Researcher: The target is a thioredoxin domain-containing protein from a Flavobacteriales bacterium.

Target sequence: MNDRKTHPKLNYINIFLVTLHMGLPIITKIENRKQFQQYLETNPGVFVVKFGAPWCAPCKVIEDKVHDYFDAMPDNVQCANINIDECLDVYGFLKTKKMIKGIPALLAYFQGNEHYIPDEFIDGTKDEDLKHFFTAVLEEAQG

Starting nanobody, numbered sequentially along the chain: DVQLVESGGGLVQPGGSLRLSCAASESKISKFTLAWYRQGPGEQRELVAVINKKGITDYADSVKGRFTISRDNAKNMVYLLMSNLRPEDTAVYYCNRGKITPWGQGTQVTVSS

Modeller: The complexes are computer models, and every binding outcome is a prediction from them, not a measurement.

Researcher: Does the Lys54→Tyr mutant hold the target more tightly than the starting nanobody?

Modeller: The prediction says yes, and it becomes the reference. In CDR2, Lys54 rests against the target's Phe121. Tyrosine keeps that contact and also lies against and hydrogen-bonds to the target's Glu120. A ring with a polar tip seems to suit these aromatic and acidic neighbours, although the binder's Thr33 loses its backbone hydrogen bond to the target's Asp119.

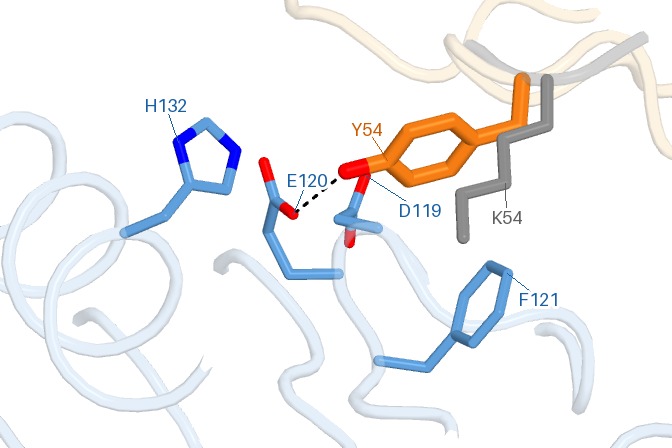
Lys54→Tyr, with the old side chain in gray, the new one in orange, and target residues including Glu120 and Phe121 in blue. Here and below, any dashes link polar atoms that lie close in one sampled model; the text counts only contacts that most of the models share.

Researcher: What does Phe32→Tyr do to complex formation?

Modeller: It is predicted to favour it, so the reference now carries both tyrosines. Phe32 in CDR1 only grazes the target's Glu140. Tyrosine hydrogen-bonds to that residue, presumably through its added hydroxyl, and packs against both it and the target's Phe110. Next door, Thr33 recovers its backbone bond to the target's Asp119 and meets the target's Asn113.

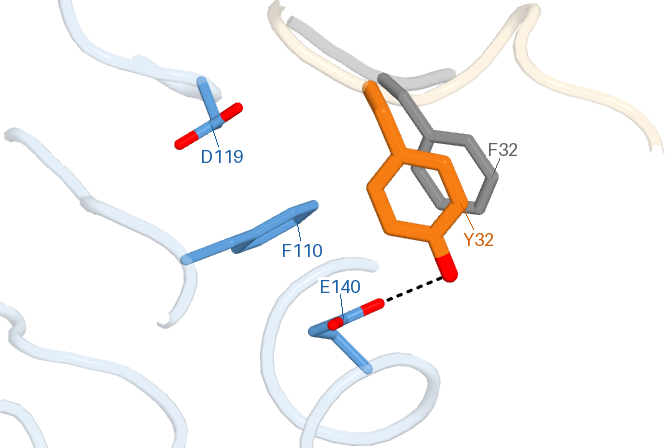
Phe32→Tyr beside the target's Phe110, Asp119 and Glu140.

Researcher: If Ile56→Val + Thr57→Val + Asp58→Lys + Gly98→Leu were made, would it lose grip?

Modeller: Yes, its predicted grip loosens greatly, and no reliable binding arrangement emerges. In the reference, CDR2's Ile56 covers the target's Ile117 and Phe121, while Asp58 hydrogen-bonds to the target's His115 and Tyr116. Thr57 and CDR3's Gly98 hardly touch the target. Shortening one side chain and reversing the charge of another could both hurt, but the mutations cannot be separated.

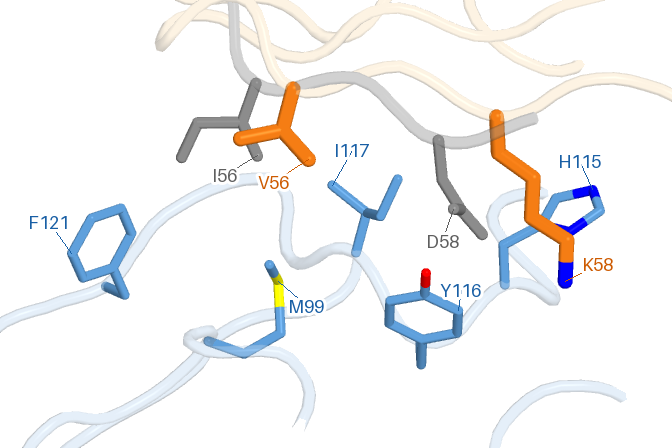
Asp58→Lys and Ile56→Val near the target's His115, Tyr116, Ile117 and Phe121.

Researcher: Does Tyr32→Leu hold on more tightly?

Modeller: Seemingly not; its modelled grip loosens, and Tyr32 stays. Leucine makes no lasting contact where tyrosine engages the target's Phe110 and Glu140, and the binder's Thr33 again loses its backbone bond. Hydrophobicity alone appears insufficient without tyrosine's reach and hydroxyl.

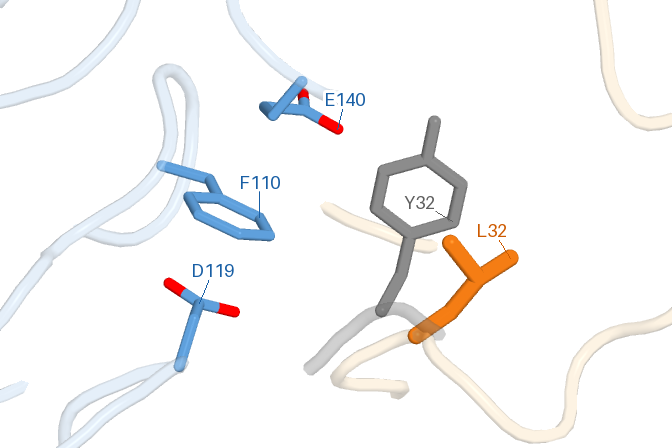
Tyr32→Leu with the target's Phe110, Asp119 and Glu140.

Researcher: How does Val50→His affect complex formation?

Modeller: It is predicted to be strongly disfavoured. Val50 in CDR2 sits against the target's His115. Histidine keeps that contact and adds the target's Ile117, while the binder's Tyr32 stops packing against the target's Glu140. These contacts hardly explain so large a drop; perhaps a bigger, polar ring is costly to bury here.

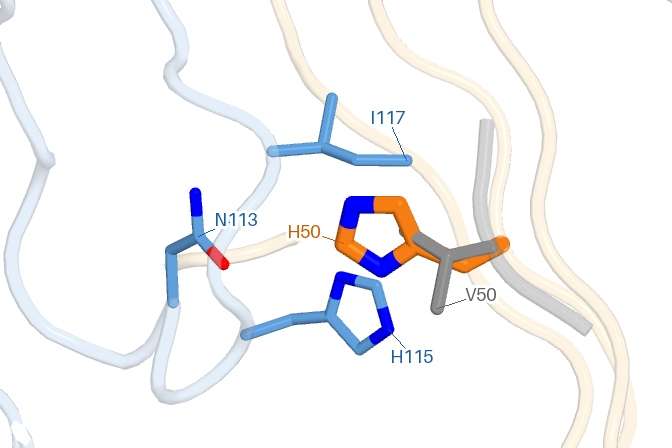
Val50→His near the target's Asn113, His115 and Ile117.

Researcher: Would Val50→Ile + Asp58→His + Arg97→Ile + Gly98→Thr lose grip?

Modeller: Yes, by a wide margin in the prediction. Ile50 still meets the target's His115, but His58 hydrogen-bonds only to the target's Tyr116. In CDR3, Ile97 cannot make arginine's salt bridge to the target's Glu140, and the binder's Tyr32 lets go of that glutamate too. Thr98 gains contact with the target's Asn113 as the binder's Thr33 loses it. The missing polar bonds are a plausible cause, though no single mutation can be blamed.

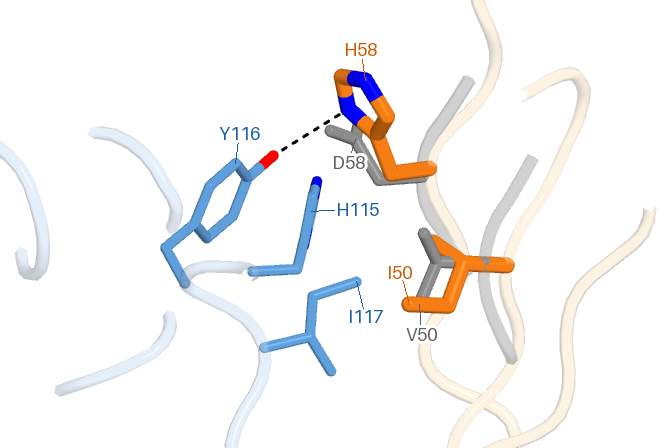
Asp58→His and Val50→Ile beside the target's His115, Tyr116 and Ile117.

Researcher: Does Thr57→Asp hold the target more tightly?

Modeller: Seemingly not; its predicted grip stays similar, and the reference keeps threonine. Either side chain only brushes the target's Ile117, which may be why this CDR2 position tolerates a new charge.

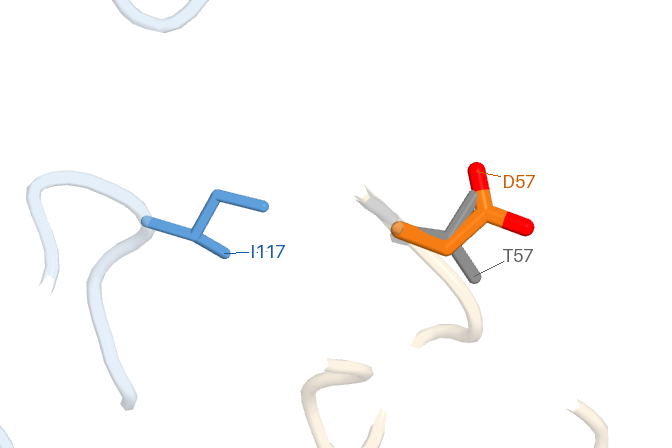
Thr57→Asp near the target's Ile117.

Researcher: What is expected of complex formation with Tyr54→His?

Modeller: It is predicted to be disfavoured. Histidine still touches the target's Phe121 and hydrogen-bonds to Glu120, even adding a bond to the target's Asp119 backbone. It no longer packs along Glu120, however, so the larger tyrosine ring may be worth more than the extra bond.

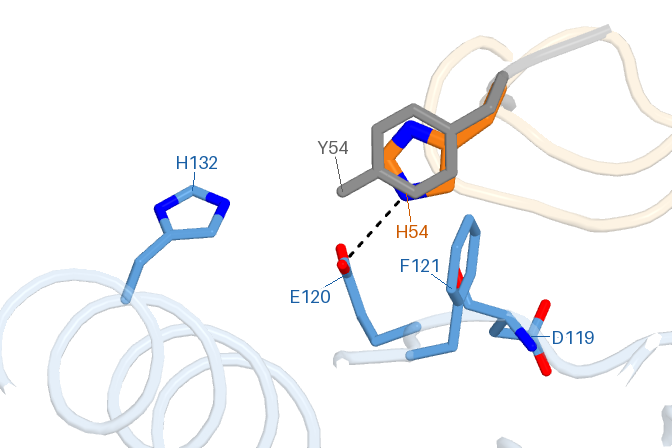
Tyr54→His with the target's Asp119, Glu120 and Phe121.

Researcher: If Lys31→Tyr + Val50→Asn + Tyr54→Arg were made, would its grip weaken?

Modeller: Yes, sharply in the model, which gives no dependable placement on the target. CDR1's Lys31 has only faint contact with the target's Phe110 and Glu140 in the reference. The other mutations put a polar group against the target's His115 and remove the ring beside its Phe121. Either might hurt, but their effects are not isolated.

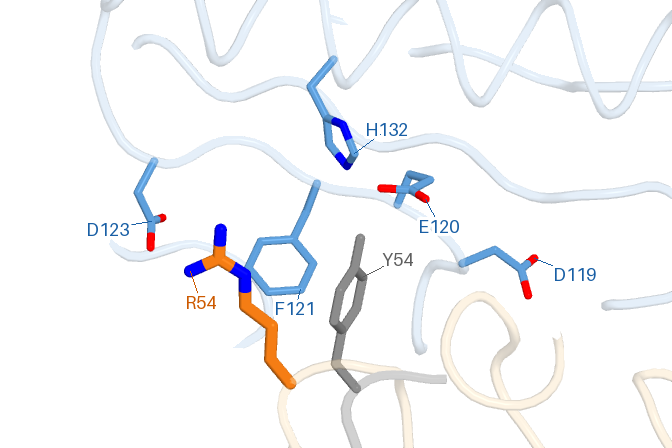
Tyr54→Arg near the target's Asp119, Glu120, Phe121 and Asp123.

Researcher: Does Lys31→Pro + Asp58→Trp + Gly98→Glu + Ile100→Val hold on more tightly?

Modeller: Seemingly not; its predicted grip is far looser, and the binder shifts position. Trp58 lies against the target's Tyr116 and Ile117 without aspartate's hydrogen bonds. Glu98 bonds to the target's Asn113 but brings negative charge close to its Asp119. Pro31 has no stable contact, and Val100 in CDR3 keeps little of isoleucine's packing on the target's Gln111 and Gly112. The binder's Tyr32 also loses both its partners. Repulsion and lost bonds may each contribute.

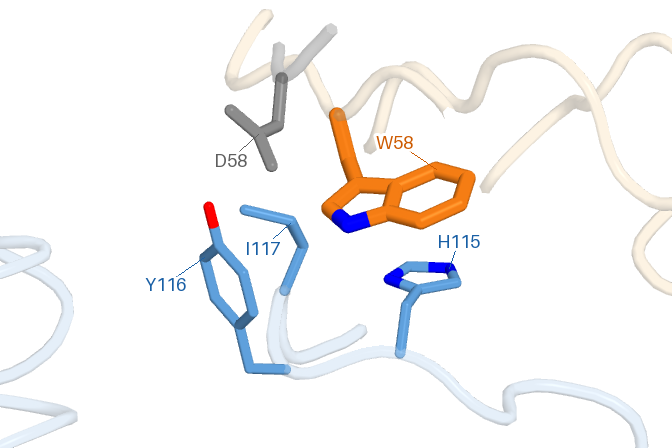
Asp58→Trp beside the target's His115, Tyr116 and Ile117.

Researcher: What happens to complex formation with Tyr54→Trp + Asp58→Tyr + Ile100→Leu?

Modeller: It is predicted to be heavily disfavoured. Trp54 spreads over the target's Asp119, Glu120 and Phe121, and Tyr58 over its His115 and Tyr116, but neither keeps its predecessor's hydrogen bonding. Leu100 retains only the target's Gln111, and the binder's Ile56 trades the target's Phe121 for Met99. Taken together, added bulk seems a poor substitute for matched polar groups.

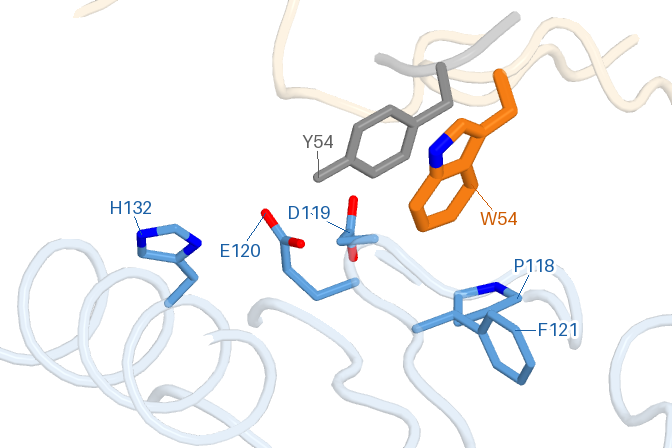
Tyr54→Trp near the target's Asp119, Glu120 and Phe121.

Researcher: Would Asp58→Tyr + Gly98→Ser + Ile100→Asn lose grip?

Modeller: Yes, a large loss is predicted. Tyr58 touches only the target's His115, with no hydrogen bond. Ser98, like glycine, skims the target's Gly112, and Asn100 loses steady contact. The binder's Tyr32 also comes away from the target's Phe110 and Glu140. Replacing Asp58 is a recurring suspect, but it always comes with other mutations.

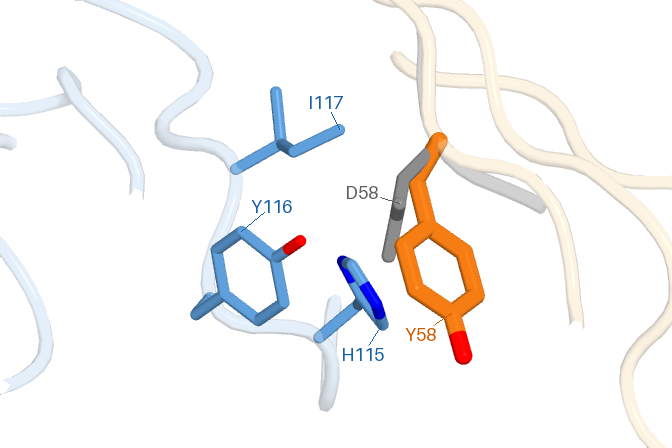
Asp58→Tyr with the target's His115, Tyr116 and Ile117.

Researcher: Does Tyr54→Thr hold the target more tightly?

Modeller: Seemingly not; the computed grip is much looser. Threonine makes no sustained contact with the target's Glu120 or Phe121, and the binder's Ile56 slips off Phe121 as well. A hydroxyl on so short a side chain apparently cannot reach.

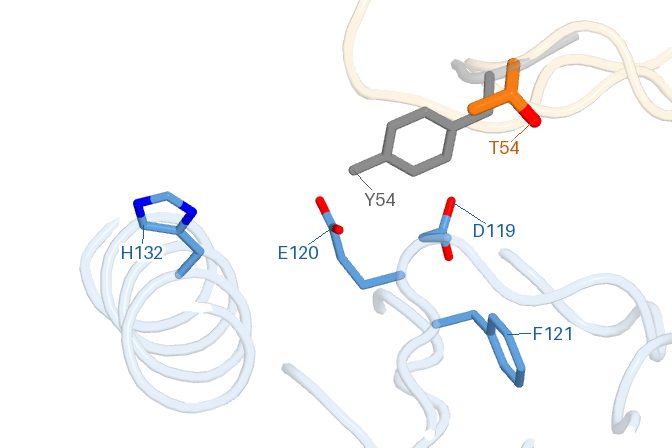
Tyr54→Thr beside the target's Glu120 and Phe121.

Researcher: How does Thr33→Val + Asn52→Ser + Gly98→Pro affect complex formation?

Modeller: It is predicted to be favoured, and all three mutations enter the reference. Val33 in CDR1 gives up threonine's side-chain hydrogen bond to the target's Asp119 but keeps the backbone one, and nestles against the target's Asn113, Ile117 and Asp119. Ser52 in CDR2 loses asparagine's packing on Ile117 and its bond to the target's Pro118 backbone. Pro98 makes little contact, while the binder's Arg97 leaves the target's Glu140 for the backbone of its Phe110 and Gln111. The binder's Tyr54 and Ile56 lose some packing. Valine's nonpolar fit or a stiffer CDR3 could explain the gain, but neither is tested alone.

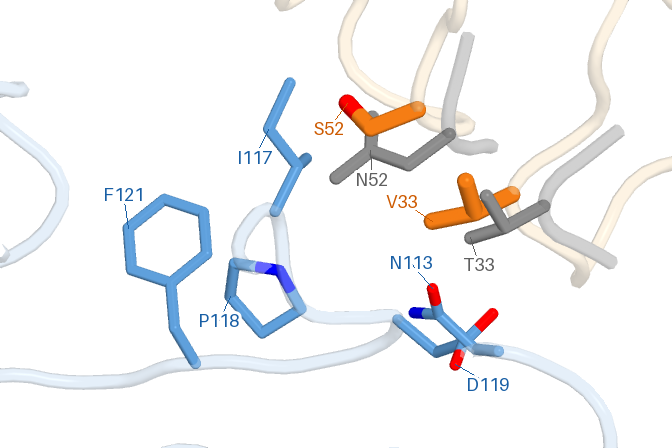
Thr33→Val and Asn52→Ser near the target's Asn113, Ile117, Pro118 and Asp119.

Researcher: If Leu34→Met + Gly55→Arg + Ile100→Gly + Thr101→Gly were made, would it lose grip?

Modeller: No, its predicted grip tightens, making it the new reference. Positions 34 in CDR1, 55 in CDR2 and 101 in CDR3 have no steady target contact before or after, and position 100 is by now marginal with either residue. The differences lie elsewhere. The binder's Asn96 and Lys99 bond to the backbone of the target's Gly112 and Gln111 respectively, as Arg97 withdraws, and the binder's Val50 reaches the target's Ile117. The glycines may let CDR3 settle differently, though the credit belongs to the whole set.

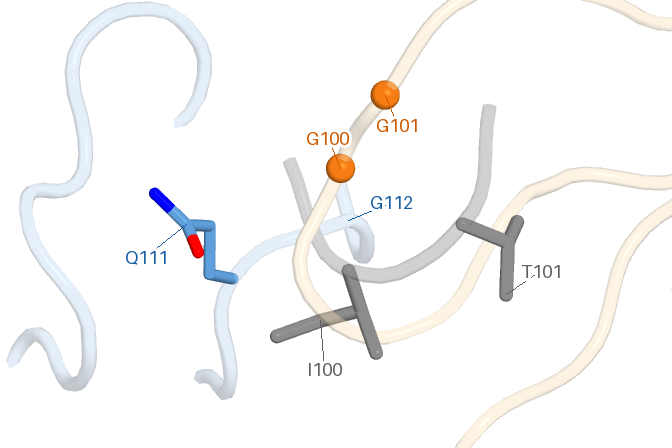
Ile100→Gly and Thr101→Gly near the target's Gln111 and Gly112, with the old binder laid onto the new pose.

Researcher: Does Lys99→Glu hold on more tightly?

Modeller: Seemingly not; its modelled grip loosens, so lysine stays. In this reference, CDR3's Lys99 forms a salt bridge with the target's Glu140 and bonds to its backbone. Glutamate loses both and sits near the target's Glu114, where like charges probably repel. Its backbone bond moves from the target's Gln111 to Gly112, and the binder's Asn96 loses its bond there.

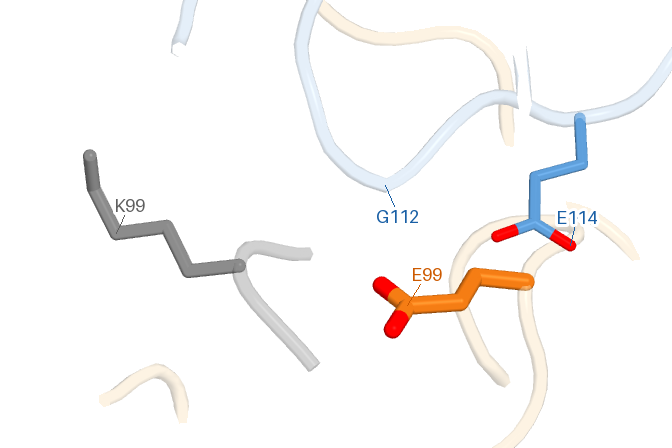
Lys99→Glu near the target's Gly112 and Glu114, with the old binder laid onto the new pose.

Researcher: What does Tyr32→Gly do to complex formation?

Modeller: It is predicted to be strongly disfavoured. Without a side chain, the packing on the target's Phe110 and Glu140 and the hydrogen bond to the glutamate disappear. The binder's Lys31 loses the salt bridge it makes to Glu140 in this reference, although Arg97 forms one. The binder's Val50 and framework Leu47 also lose packing, suggesting that Tyr32 steadies the wider interface.

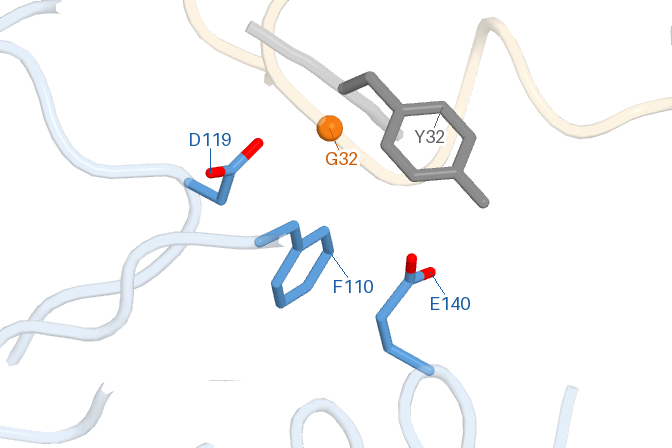
Tyr32→Gly with the target's Phe110, Asp119 and Glu140.

Researcher: Which design is best overall?

Modeller: The reference carrying Phe32→Tyr + Thr33→Val + Leu34→Met + Asn52→Ser + Lys54→Tyr + Gly55→Arg + Gly98→Pro + Ile100→Gly + Thr101→Gly. It is predicted to bind far better than the starting nanobody, with a confidently modelled interface.

Its sequence is: DVQLVESGGGLVQPGGSLRLSCAASESKISKYVMAWYRQGPGEQRELVAVISKYRITDYADSVKGRFTISRDNAKNMVYLLMSNLRPEDTAVYYCNRPKGGPWGQGTQVTVSS

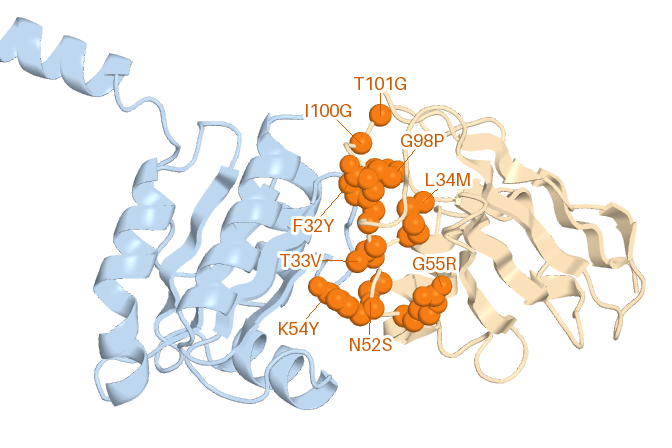
The whole final complex, with the target in pale blue, the binder in pale orange and the side chains that differ from the start as orange spheres.

Researcher: What does this target want from a binder?

Modeller: The predictions most clearly favour tyrosines at binder positions 32 and 54, each pairing with a target phenylalanine and glutamate: Phe110 and Glu140 for the first, Phe121 and Glu120 for the second. They also favour positive charge facing those glutamates, with the binder's Lys31 and Lys99 at Glu140 and Lys53 at Glu120, though only Lys99 is tested alone.

In the best model, the binder's aliphatic Val33, Leu47, Val50 and Ile56 cover the target's His115, Ile117 and Phe121. The binder's Asp58 hydrogen-bonds to the target's His115 and Tyr116, and CDR3 bonds to the backbone of its Gln111 and Gly112.

The predictions argue against shrinking either tyrosine, histidine at 50 and negative charge at 99, and less conclusively against replacing Asp58. A larger contact area helps little, it seems, if it costs these polar pairings.